Design review: a minibinder for an Aquificaceae cupin

The target is a cupin type-2 domain-containing protein from Aquificaceae, possibly one domain of it. Its site is a patch of proline-rich loops.

Target sequence: MKVNLLKVPFDESRTRHTLAYDSKEARLVVFSMPPGSEVPPHTSPSRVLLYCAKGSGEFLKGKDWIAVEEGDVVACEPLEPHGMKASTPMIVVATIAPAP

Starting design, a 74-residue minibinder: MEELYRKYLEIKAKHPEVDPRYSHAVASYVTNEYFEKKEGINVEAGKKRAESQIPPEAKEVMRELKAVFEEALK

Modelled complex:
């Protein structure tokens, strides 16, 4: 299965998410975020890796909002809070393992 | 956090009859409450989503995990 992460749907009015891959071992979700949008803090027993595929913003890791730009990856440990804020139009690829 | 995750895995292993998706939701819910209380992080949307996915058969997992996290708050 192939997905082009830069050709996912984008809506200037709201964050959209695209389920790009799903199995019990791993899930890949692509977030298309307009500038100024947020995905609020959340925890999960899965390991979550957040990849900024386009744009810039901030990723939450634990208590720290980390500035990110295109190419940056932030890895969140199991049960560690994670979240996202978009400064520009931003595409985030979330790798979730194991899948929920 | 590593110790709390290990305790979660132990509790999950004690309840093989519970669908892993429900144990996942319980862990998210309990951990969201923990960070809200300990760090003041606003996790309300995540709590509601996890809570809606927790069926009656996962109640014992929830009880056990809540006890672990409440002790960690002390």
């Amino acid at each position: 299965m192939k997905v082009n992460l830069l050709k996912v749907p984008f809506d200037e009015s709201r964050t959209r998410h695209t389920l790009a891959y799903d199995s019990k071992e791993a899930r890949l979700v692509v977030f298309s975020m307009p500038p100024g949008s947020e995905v609020p803090p959340h925890t999960s027993p899965s390991r979550v890796l957040l990849y900024c595929a386009k744009g810039s913003g901030e990723f939450l890791k634990g208590k720290d909002w980390i500035a990110v730009e295109e190419g940056d990856v932030v890895a969140c440990e199991p049960l560690e809070p994670h979240g996202m804020k978009a400064s520009t139009p931003m595409i985030v690829v979330a790798t979730i393992a194991p899948a929920p | 956090m590593e110790e709390l995750y290990r305790k979660y895995l132990e509790i999950k292993a004690k309840h093989p009859e519970v669908d892993p998706r429900y144990s996942h939701a319980v862990a998210s819910y309990v951990t969201n409450e923990y960070f809200e209380k300990k760090e003041g992080i606003n996790v309300e949307a995540g709590k509601k989503r996890a809570e809606s996915q927790i069926p009656p058969e996962a109640k014992e997992v929830m009880r056990e995990l809540k006890a672990v996290f409440e002790e960690a708050l002390k």

All structures and outcomes here are model predictions, not experimental results.

At the start, binder helix 2 lies along target H42 to S46, forming hydrogen bonds through H24, S28 and N32. Helix 1 covers target P45, P78 and L79, and the loop after helix 2 meets target P41 and P81. Each mutant is built on and compared with the reference, meaning the best design so far. All swaps are in the binder.

1. R21K/F35Y changes helix 2, where R21 grazes target P100 and F35 rests against target T43 and P81. Versus the reference, the mutant is predicted to bind worse. K21 has no lasting contact, while Y35 keeps the same partners. Either the lost arginine or the added hydroxyl could be responsible.

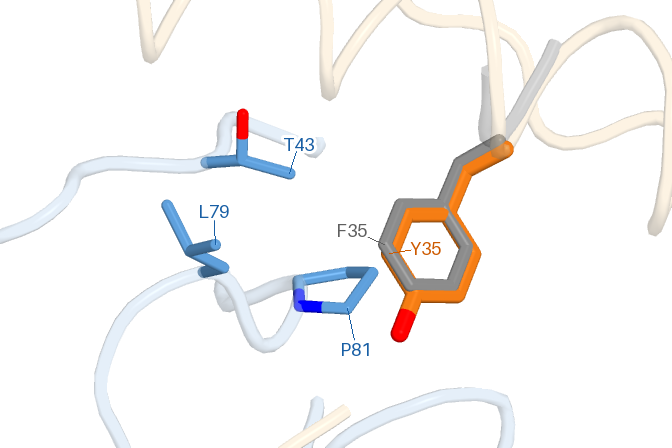
F35Y, with the old side chain in gray, the new one in orange and target T43, L79 and P81 in blue. Dashes in these pictures mark polar contacts in a single prediction; the text counts only contacts that most of the models share.

2. E39Y replaces a helix 2 glutamate that lies against target K63. In simulations of the complex, this mutant is predicted to bind less favorably than the reference. The tyrosine cannot be placed reliably, so contacts offer no explanation.

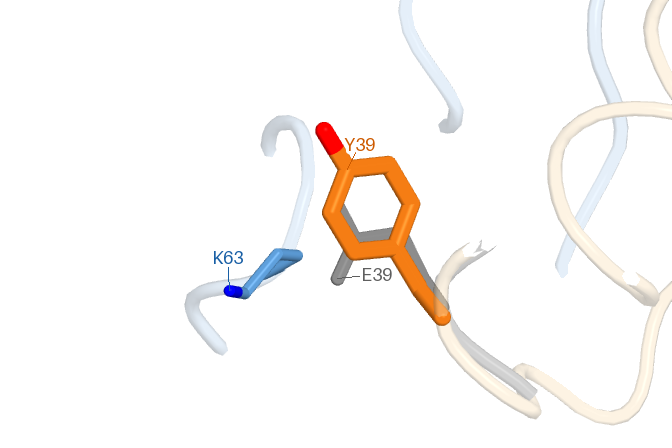
E39Y beside target K63.

3. R21F/F35M again replaces the arginine near target P100 and the ring on target T43 and P81. Placed in the reference, the pair shifts predicted binding very unfavorably. The modelled arrangement is uncertain at both positions, and the two effects cannot be separated.

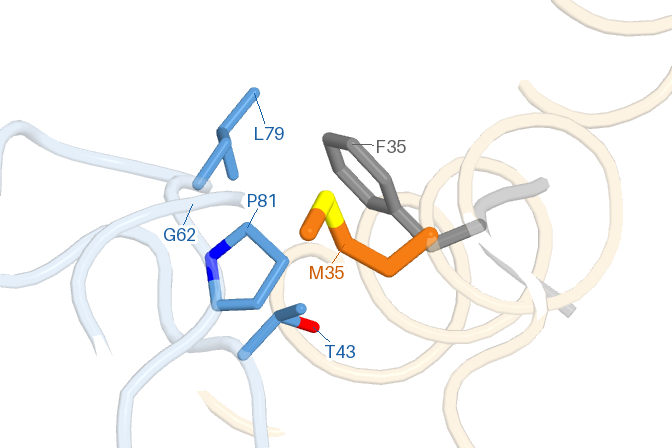
F35M overlaid on the earlier design's pose, with target T43, G62, L79 and P81.

4. N32A removes a helix 2 amide that hydrogen-bonds to the side chain and backbone of target T43. Versus the reference, it is predicted to bind better, and it is carried forward. A32 bonds to target T43 through its own backbone, and binder I41 gains target K63. Binder S28 loses its bond to target H42, and binder F35 leaves target T43. A small side chain probably lets the helix settle against the loop, which may be worth more than the lost contacts.

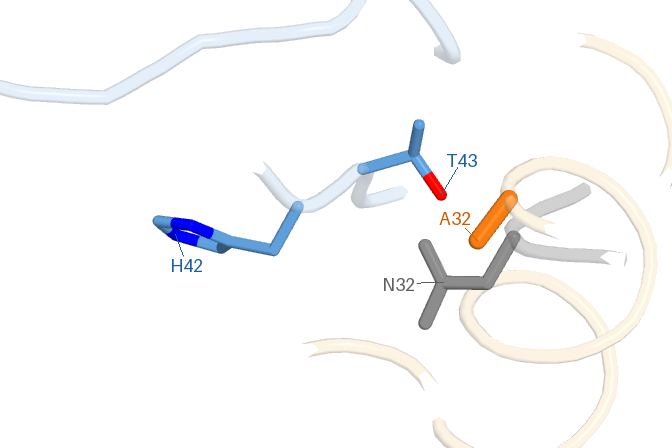
N32A with target H42 and T43.

5. V68I enlarges a helix 4 residue that has no persistent target contact. In simulations, the mutant is predicted to bind about as favorably as the reference, and it is not kept. I68 also stays off the target. Its neighbor F69 now touches target L79, without evident benefit.

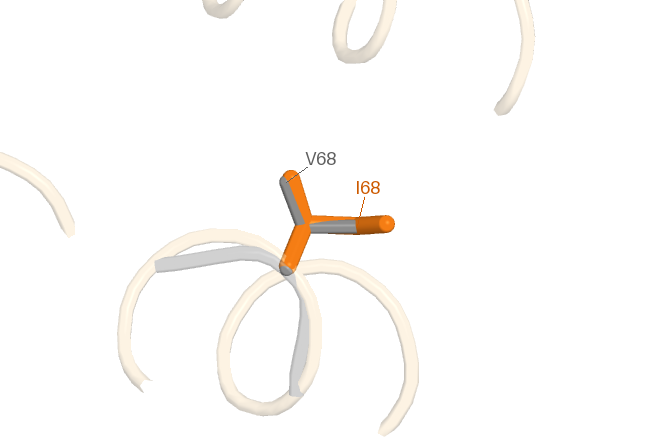
V68I, with no target residue close enough to draw.

6. Y8I removes a helix 1 ring that sits against target P45. In the reference background, it shifts computed binding sharply for the worse. I8 meets target L79 instead, and binder E39 gains packing and a salt bridge with target K63. Aromatic faces pair well with proline rings, so uncovering target P45 likely costs more than these contacts return.

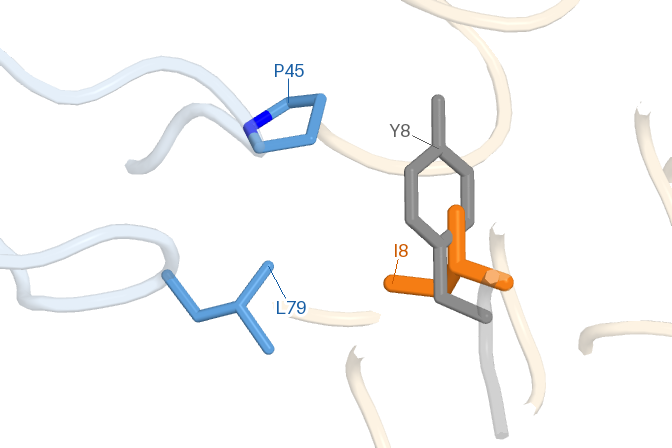
Y8I with target P45 and L79.

7. I41V shortens a binder loop residue nestled among target P41, K63 and P81. Predicted binding is worse than for the reference. V41 only brushes those residues and target G62, suggesting that isoleucine's extra carbon is needed to fill the space.

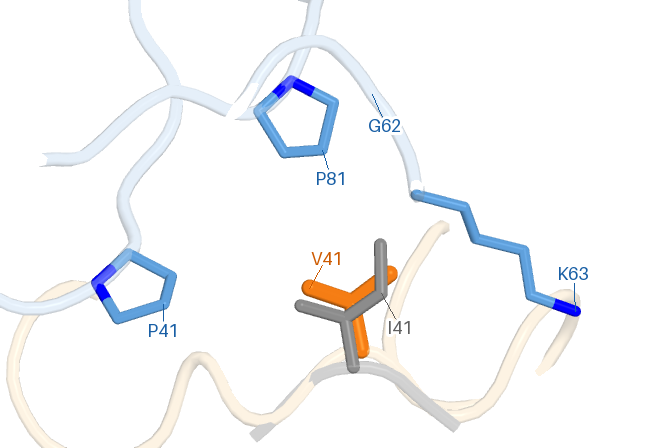
I41V among target P41, G62, K63 and P81.

8. T31S takes a methyl group from a helix 2 residue in contact with target T43 and L79. In simulations, this mutant is predicted to bind more favorably, and it becomes the reference. S31 hydrogen-bonds to target T43 and still touches target L79, which gains binder F69 and loses binder Y5 as a partner. Without the branch, the hydroxyl may be freer to turn toward the target threonine.

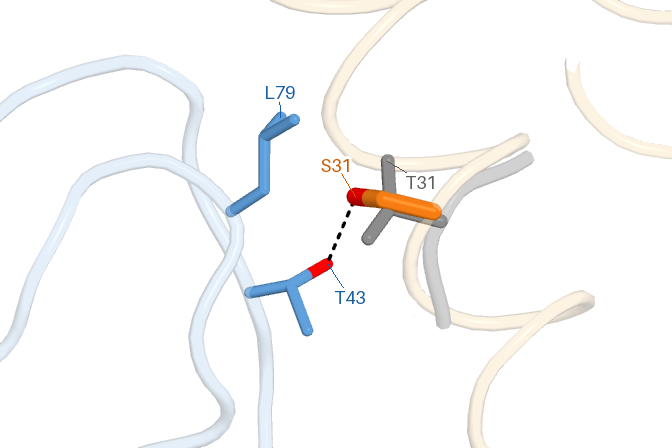
T31S with target T43 and L79.

9. R21Y replaces the arginine that skims target P100, this time as a single swap. Placed in the reference, it shifts predicted binding unfavorably. Y21 makes fuller contact with that proline, so the contacts do not explain the loss. Arginine's charge or flexibility may suit this edge of the interface.

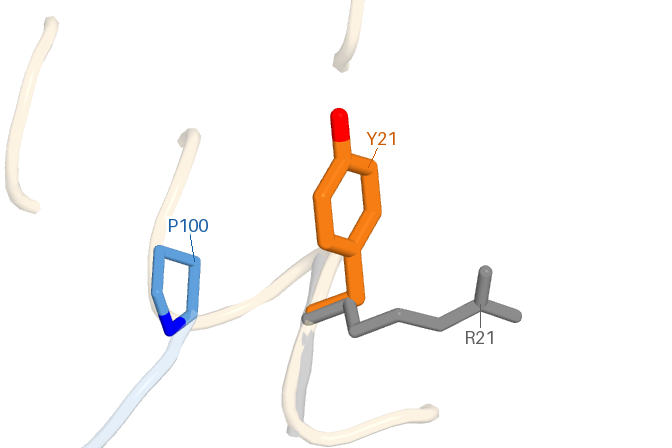
R21Y beside target P100.

10. F35D puts a short acid in place of the ring lying on target P81. Versus the reference, it is predicted to bind far worse. No dependable placement emerges for D35. A carboxylate is costly to remove from water and is probably a poor substitute for a broad nonpolar face.

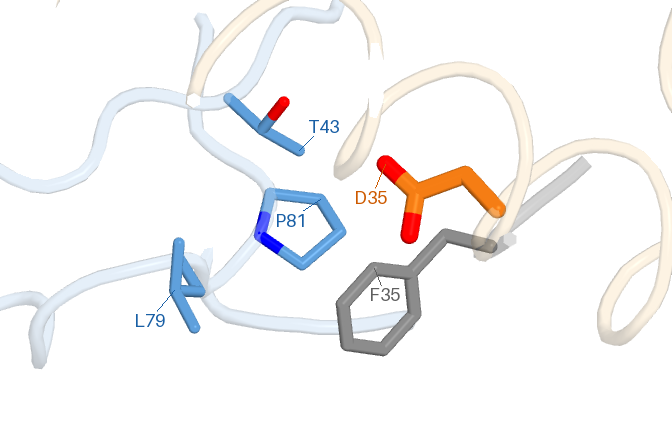
F35D overlaid on the earlier design's pose, with target T43, L79 and P81.

11. A27W replaces a helix 2 methyl group that touches target P45. From simulations of the complex, the mutant is expected to bind far less favorably than the reference. Its geometry is unresolved, but the likely trouble is that tryptophan has no room where the helix runs so close to the loop.

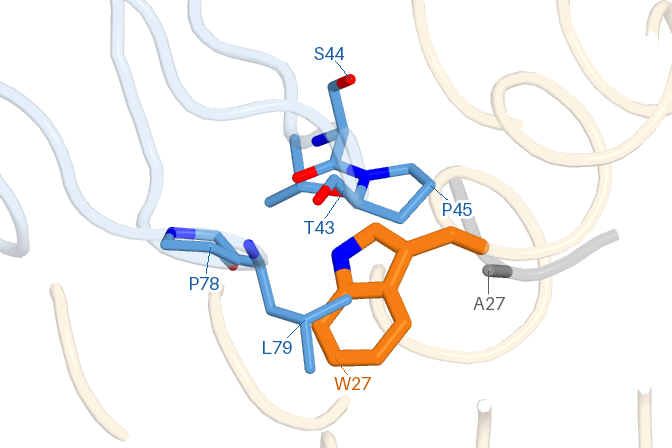
A27W overlaid on the earlier design's pose, with target T43, S44, P45, P78 and L79.

12. A32H enlarges the residue whose backbone bonds to target T43. Introduced into the reference, it causes a large unfavorable shift in predicted binding. H32 lies against target H42 and T43, hydrogen-bonding to the former and to the backbone of the latter, and binder S28 gains target S44. However, binder H24 loses its bond to target S44, and binder S31 leaves target L79. As with asparagine, local bonds from a larger side chain seem to come at the expense of the whole helix's fit.

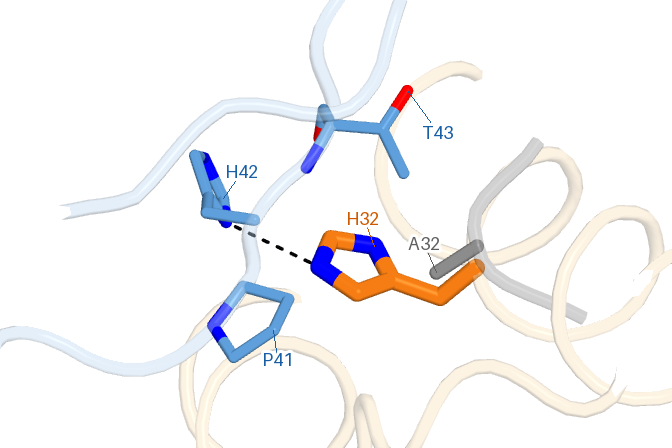
A32H with target P41, H42 and T43.

13. S28N alters another helix 2 residue that bonds through its backbone to target T43. Versus the reference, it is expected to bind worse. N28 keeps that bond and adds nothing, leaving no clear cause in the contacts. The larger amide may be partly buried without a partner.

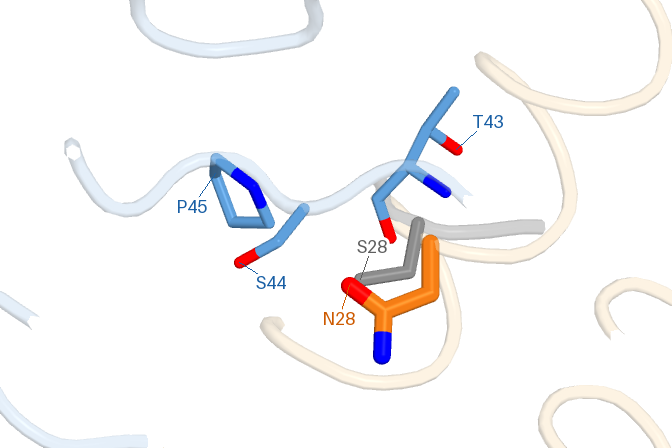
S28N with target T43, S44 and P45.

14. V43M/F69Y changes a binder loop valine resting on target P41 and a helix 4 ring resting on target L79. In simulations, the mutant is predicted to bind more favorably, and both swaps join the reference. M43 spans target P41, H42 and P81, while Y69 stays on target L79, where binder Y5 returns and binder M1 departs. Methionine's longer reach is a plausible reason, but neither swap is tested alone.

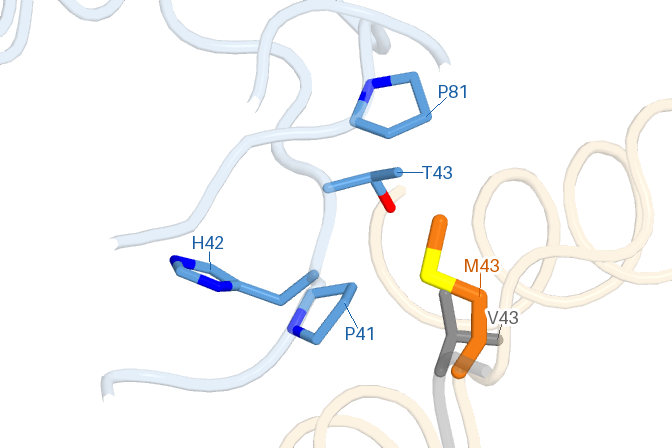
V43M with target P41, H42, T43 and P81.

15. E39D/V68I shortens the acid against target K63 and enlarges the helix 4 valine outside the interface. Together they shift the reference's predicted binding very unfavorably. D39 still meets target K63, and I68 stays clear. Binder A32 loses its bond to target T43 and binder Y69 leaves target L79, although binder M1 and L4 reach that leucine and binder H24 presses against target S44. Since V68I alone is neutral in mutant 5, suspicion falls on E39D or the combination.

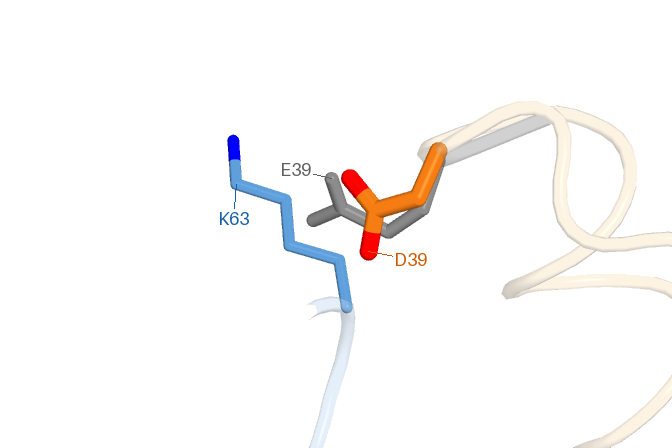
E39D beside target K63.

16. E39M exchanges the same glutamate at target K63 for an uncharged chain of similar length. Versus the reference, it is predicted to bind about equally well, and E39 stays. M39 contacts target G62 and K63, and binder F35 picks up target L79. Given the tyrosine and aspartate results, length and flexibility appear to matter more here than charge.

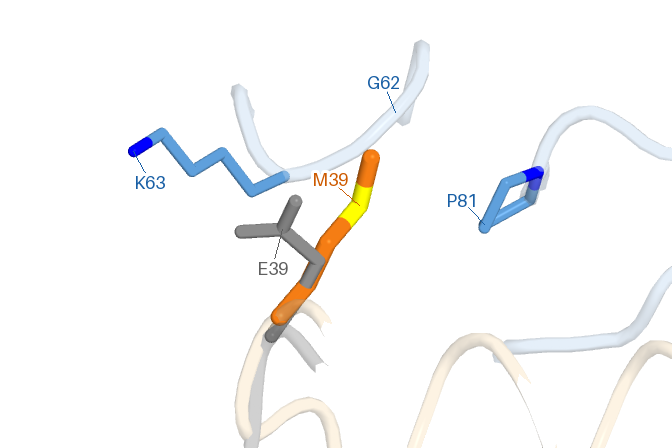
E39M with target G62, K63 and P81.

17. E51K/V68I changes residues in helices 3 and 4, neither in regular contact with the target. From simulations, the mutant is expected to bind about as favorably as the reference, and it is not adopted. Both new side chains remain out of contact, which probably explains why even a charge reversal makes little difference.

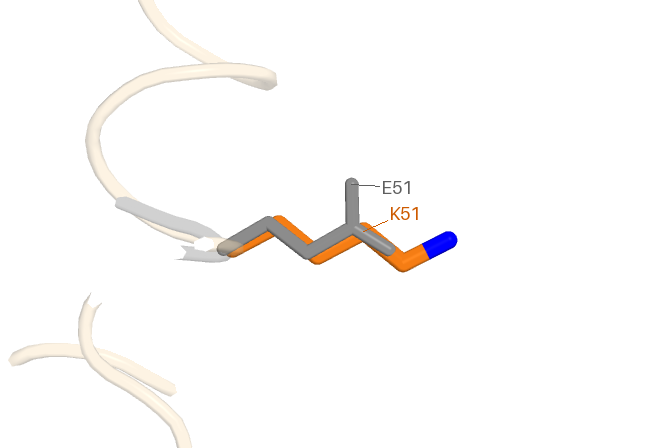
E51K, with no target residue near enough to show.

18. F35L trades the ring on target P81 for a smaller aliphatic group. Placed in the reference, it shifts computed binding strongly for the worse. L35 still touches that proline, but binder A32 loses its bond to target T43 and binder I41 leaves target P41. Binder M1 moves from target E80 to L79, binder H24 leans on target S44, and binder E39 forms a salt bridge with target K63. Hydrophobicity alone seems insufficient, perhaps because the flat ring also sets how the helix sits.

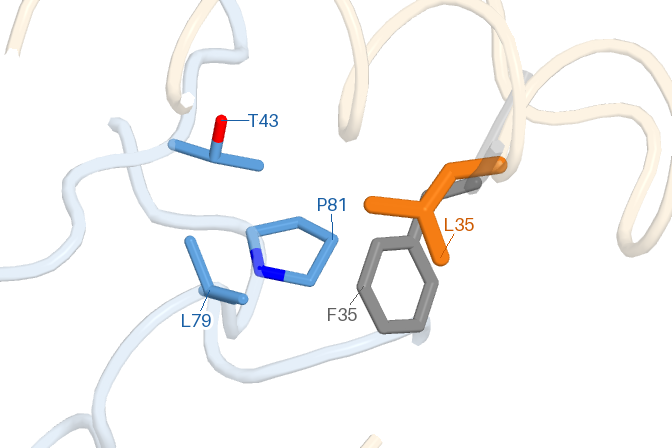
F35L with target T43, L79 and P81.

19. M43Y replaces the binder methionine that spans target P41, H42 and P81. Versus the reference, it is predicted to bind far worse. Y43 keeps the prolines but loses the histidine, and binder I41 loses both prolines. The rigid ring probably crowds out its neighbor where methionine can bend to share the surface.

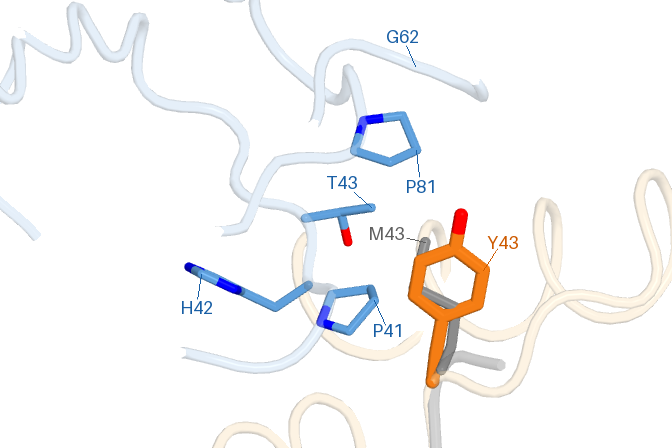
M43Y with target P41, H42, T43, G62 and P81.

The best design overall is mutant 14, which carries T31S/N32A/V43M/F69Y. It is predicted to bind far better than the start, and its interface is modelled with confidence.

Final sequence: MEELYRKYLEIKAKHPEVDPRYSHAVASYVSAEYFEKKEGINMEAGKKRAESQIPPEAKEVMRELKAVYEEALK

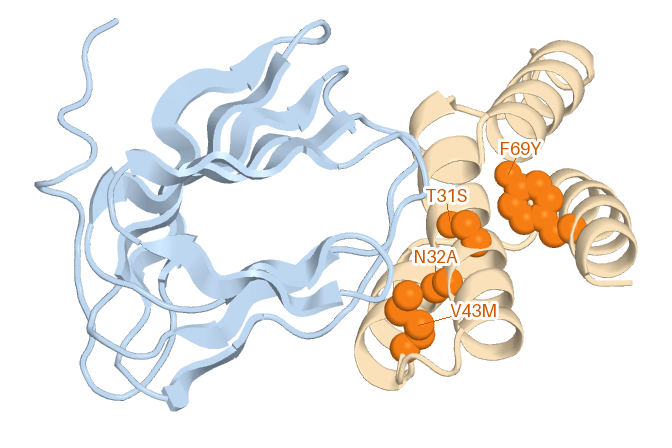
The final complex, with the target in pale blue, the binder in pale orange and side chains that differ from the start as orange spheres.

The predictions favor a helix that presents small side chains to target T43 through P45: alanine at binder positions 27 and 32, and serine at 28 and 31. Hydrogen bonds to target T43 come from the S31 hydroxyl and the helix backbone. Binder H24 adds a bond to target S44, though it is never varied.

Around this center, the predictions favor nonpolar cover for the target's prolines. Binder Y8 and F35 supply aromatic faces for target P45 and P81, while binder I41 and M43 share target P41 and P81. Binder Y5 and Y69 cover target L79, although Y5 is untested and Y69 is supported only together with M43. At the binder's edges, arginine is the best residue tried at 21, and position 39 suits a long, flexible chain, charged or not.

The predictions argue against bulk at binder positions 27, 28 and 32, removing the rings at 8 and 35, shortening 41 and probably 39, and tyrosine at 21, 39 or 43. They also give no reason to pursue an extra hydrogen bond or salt bridge at the cost of the close fit along helix 2.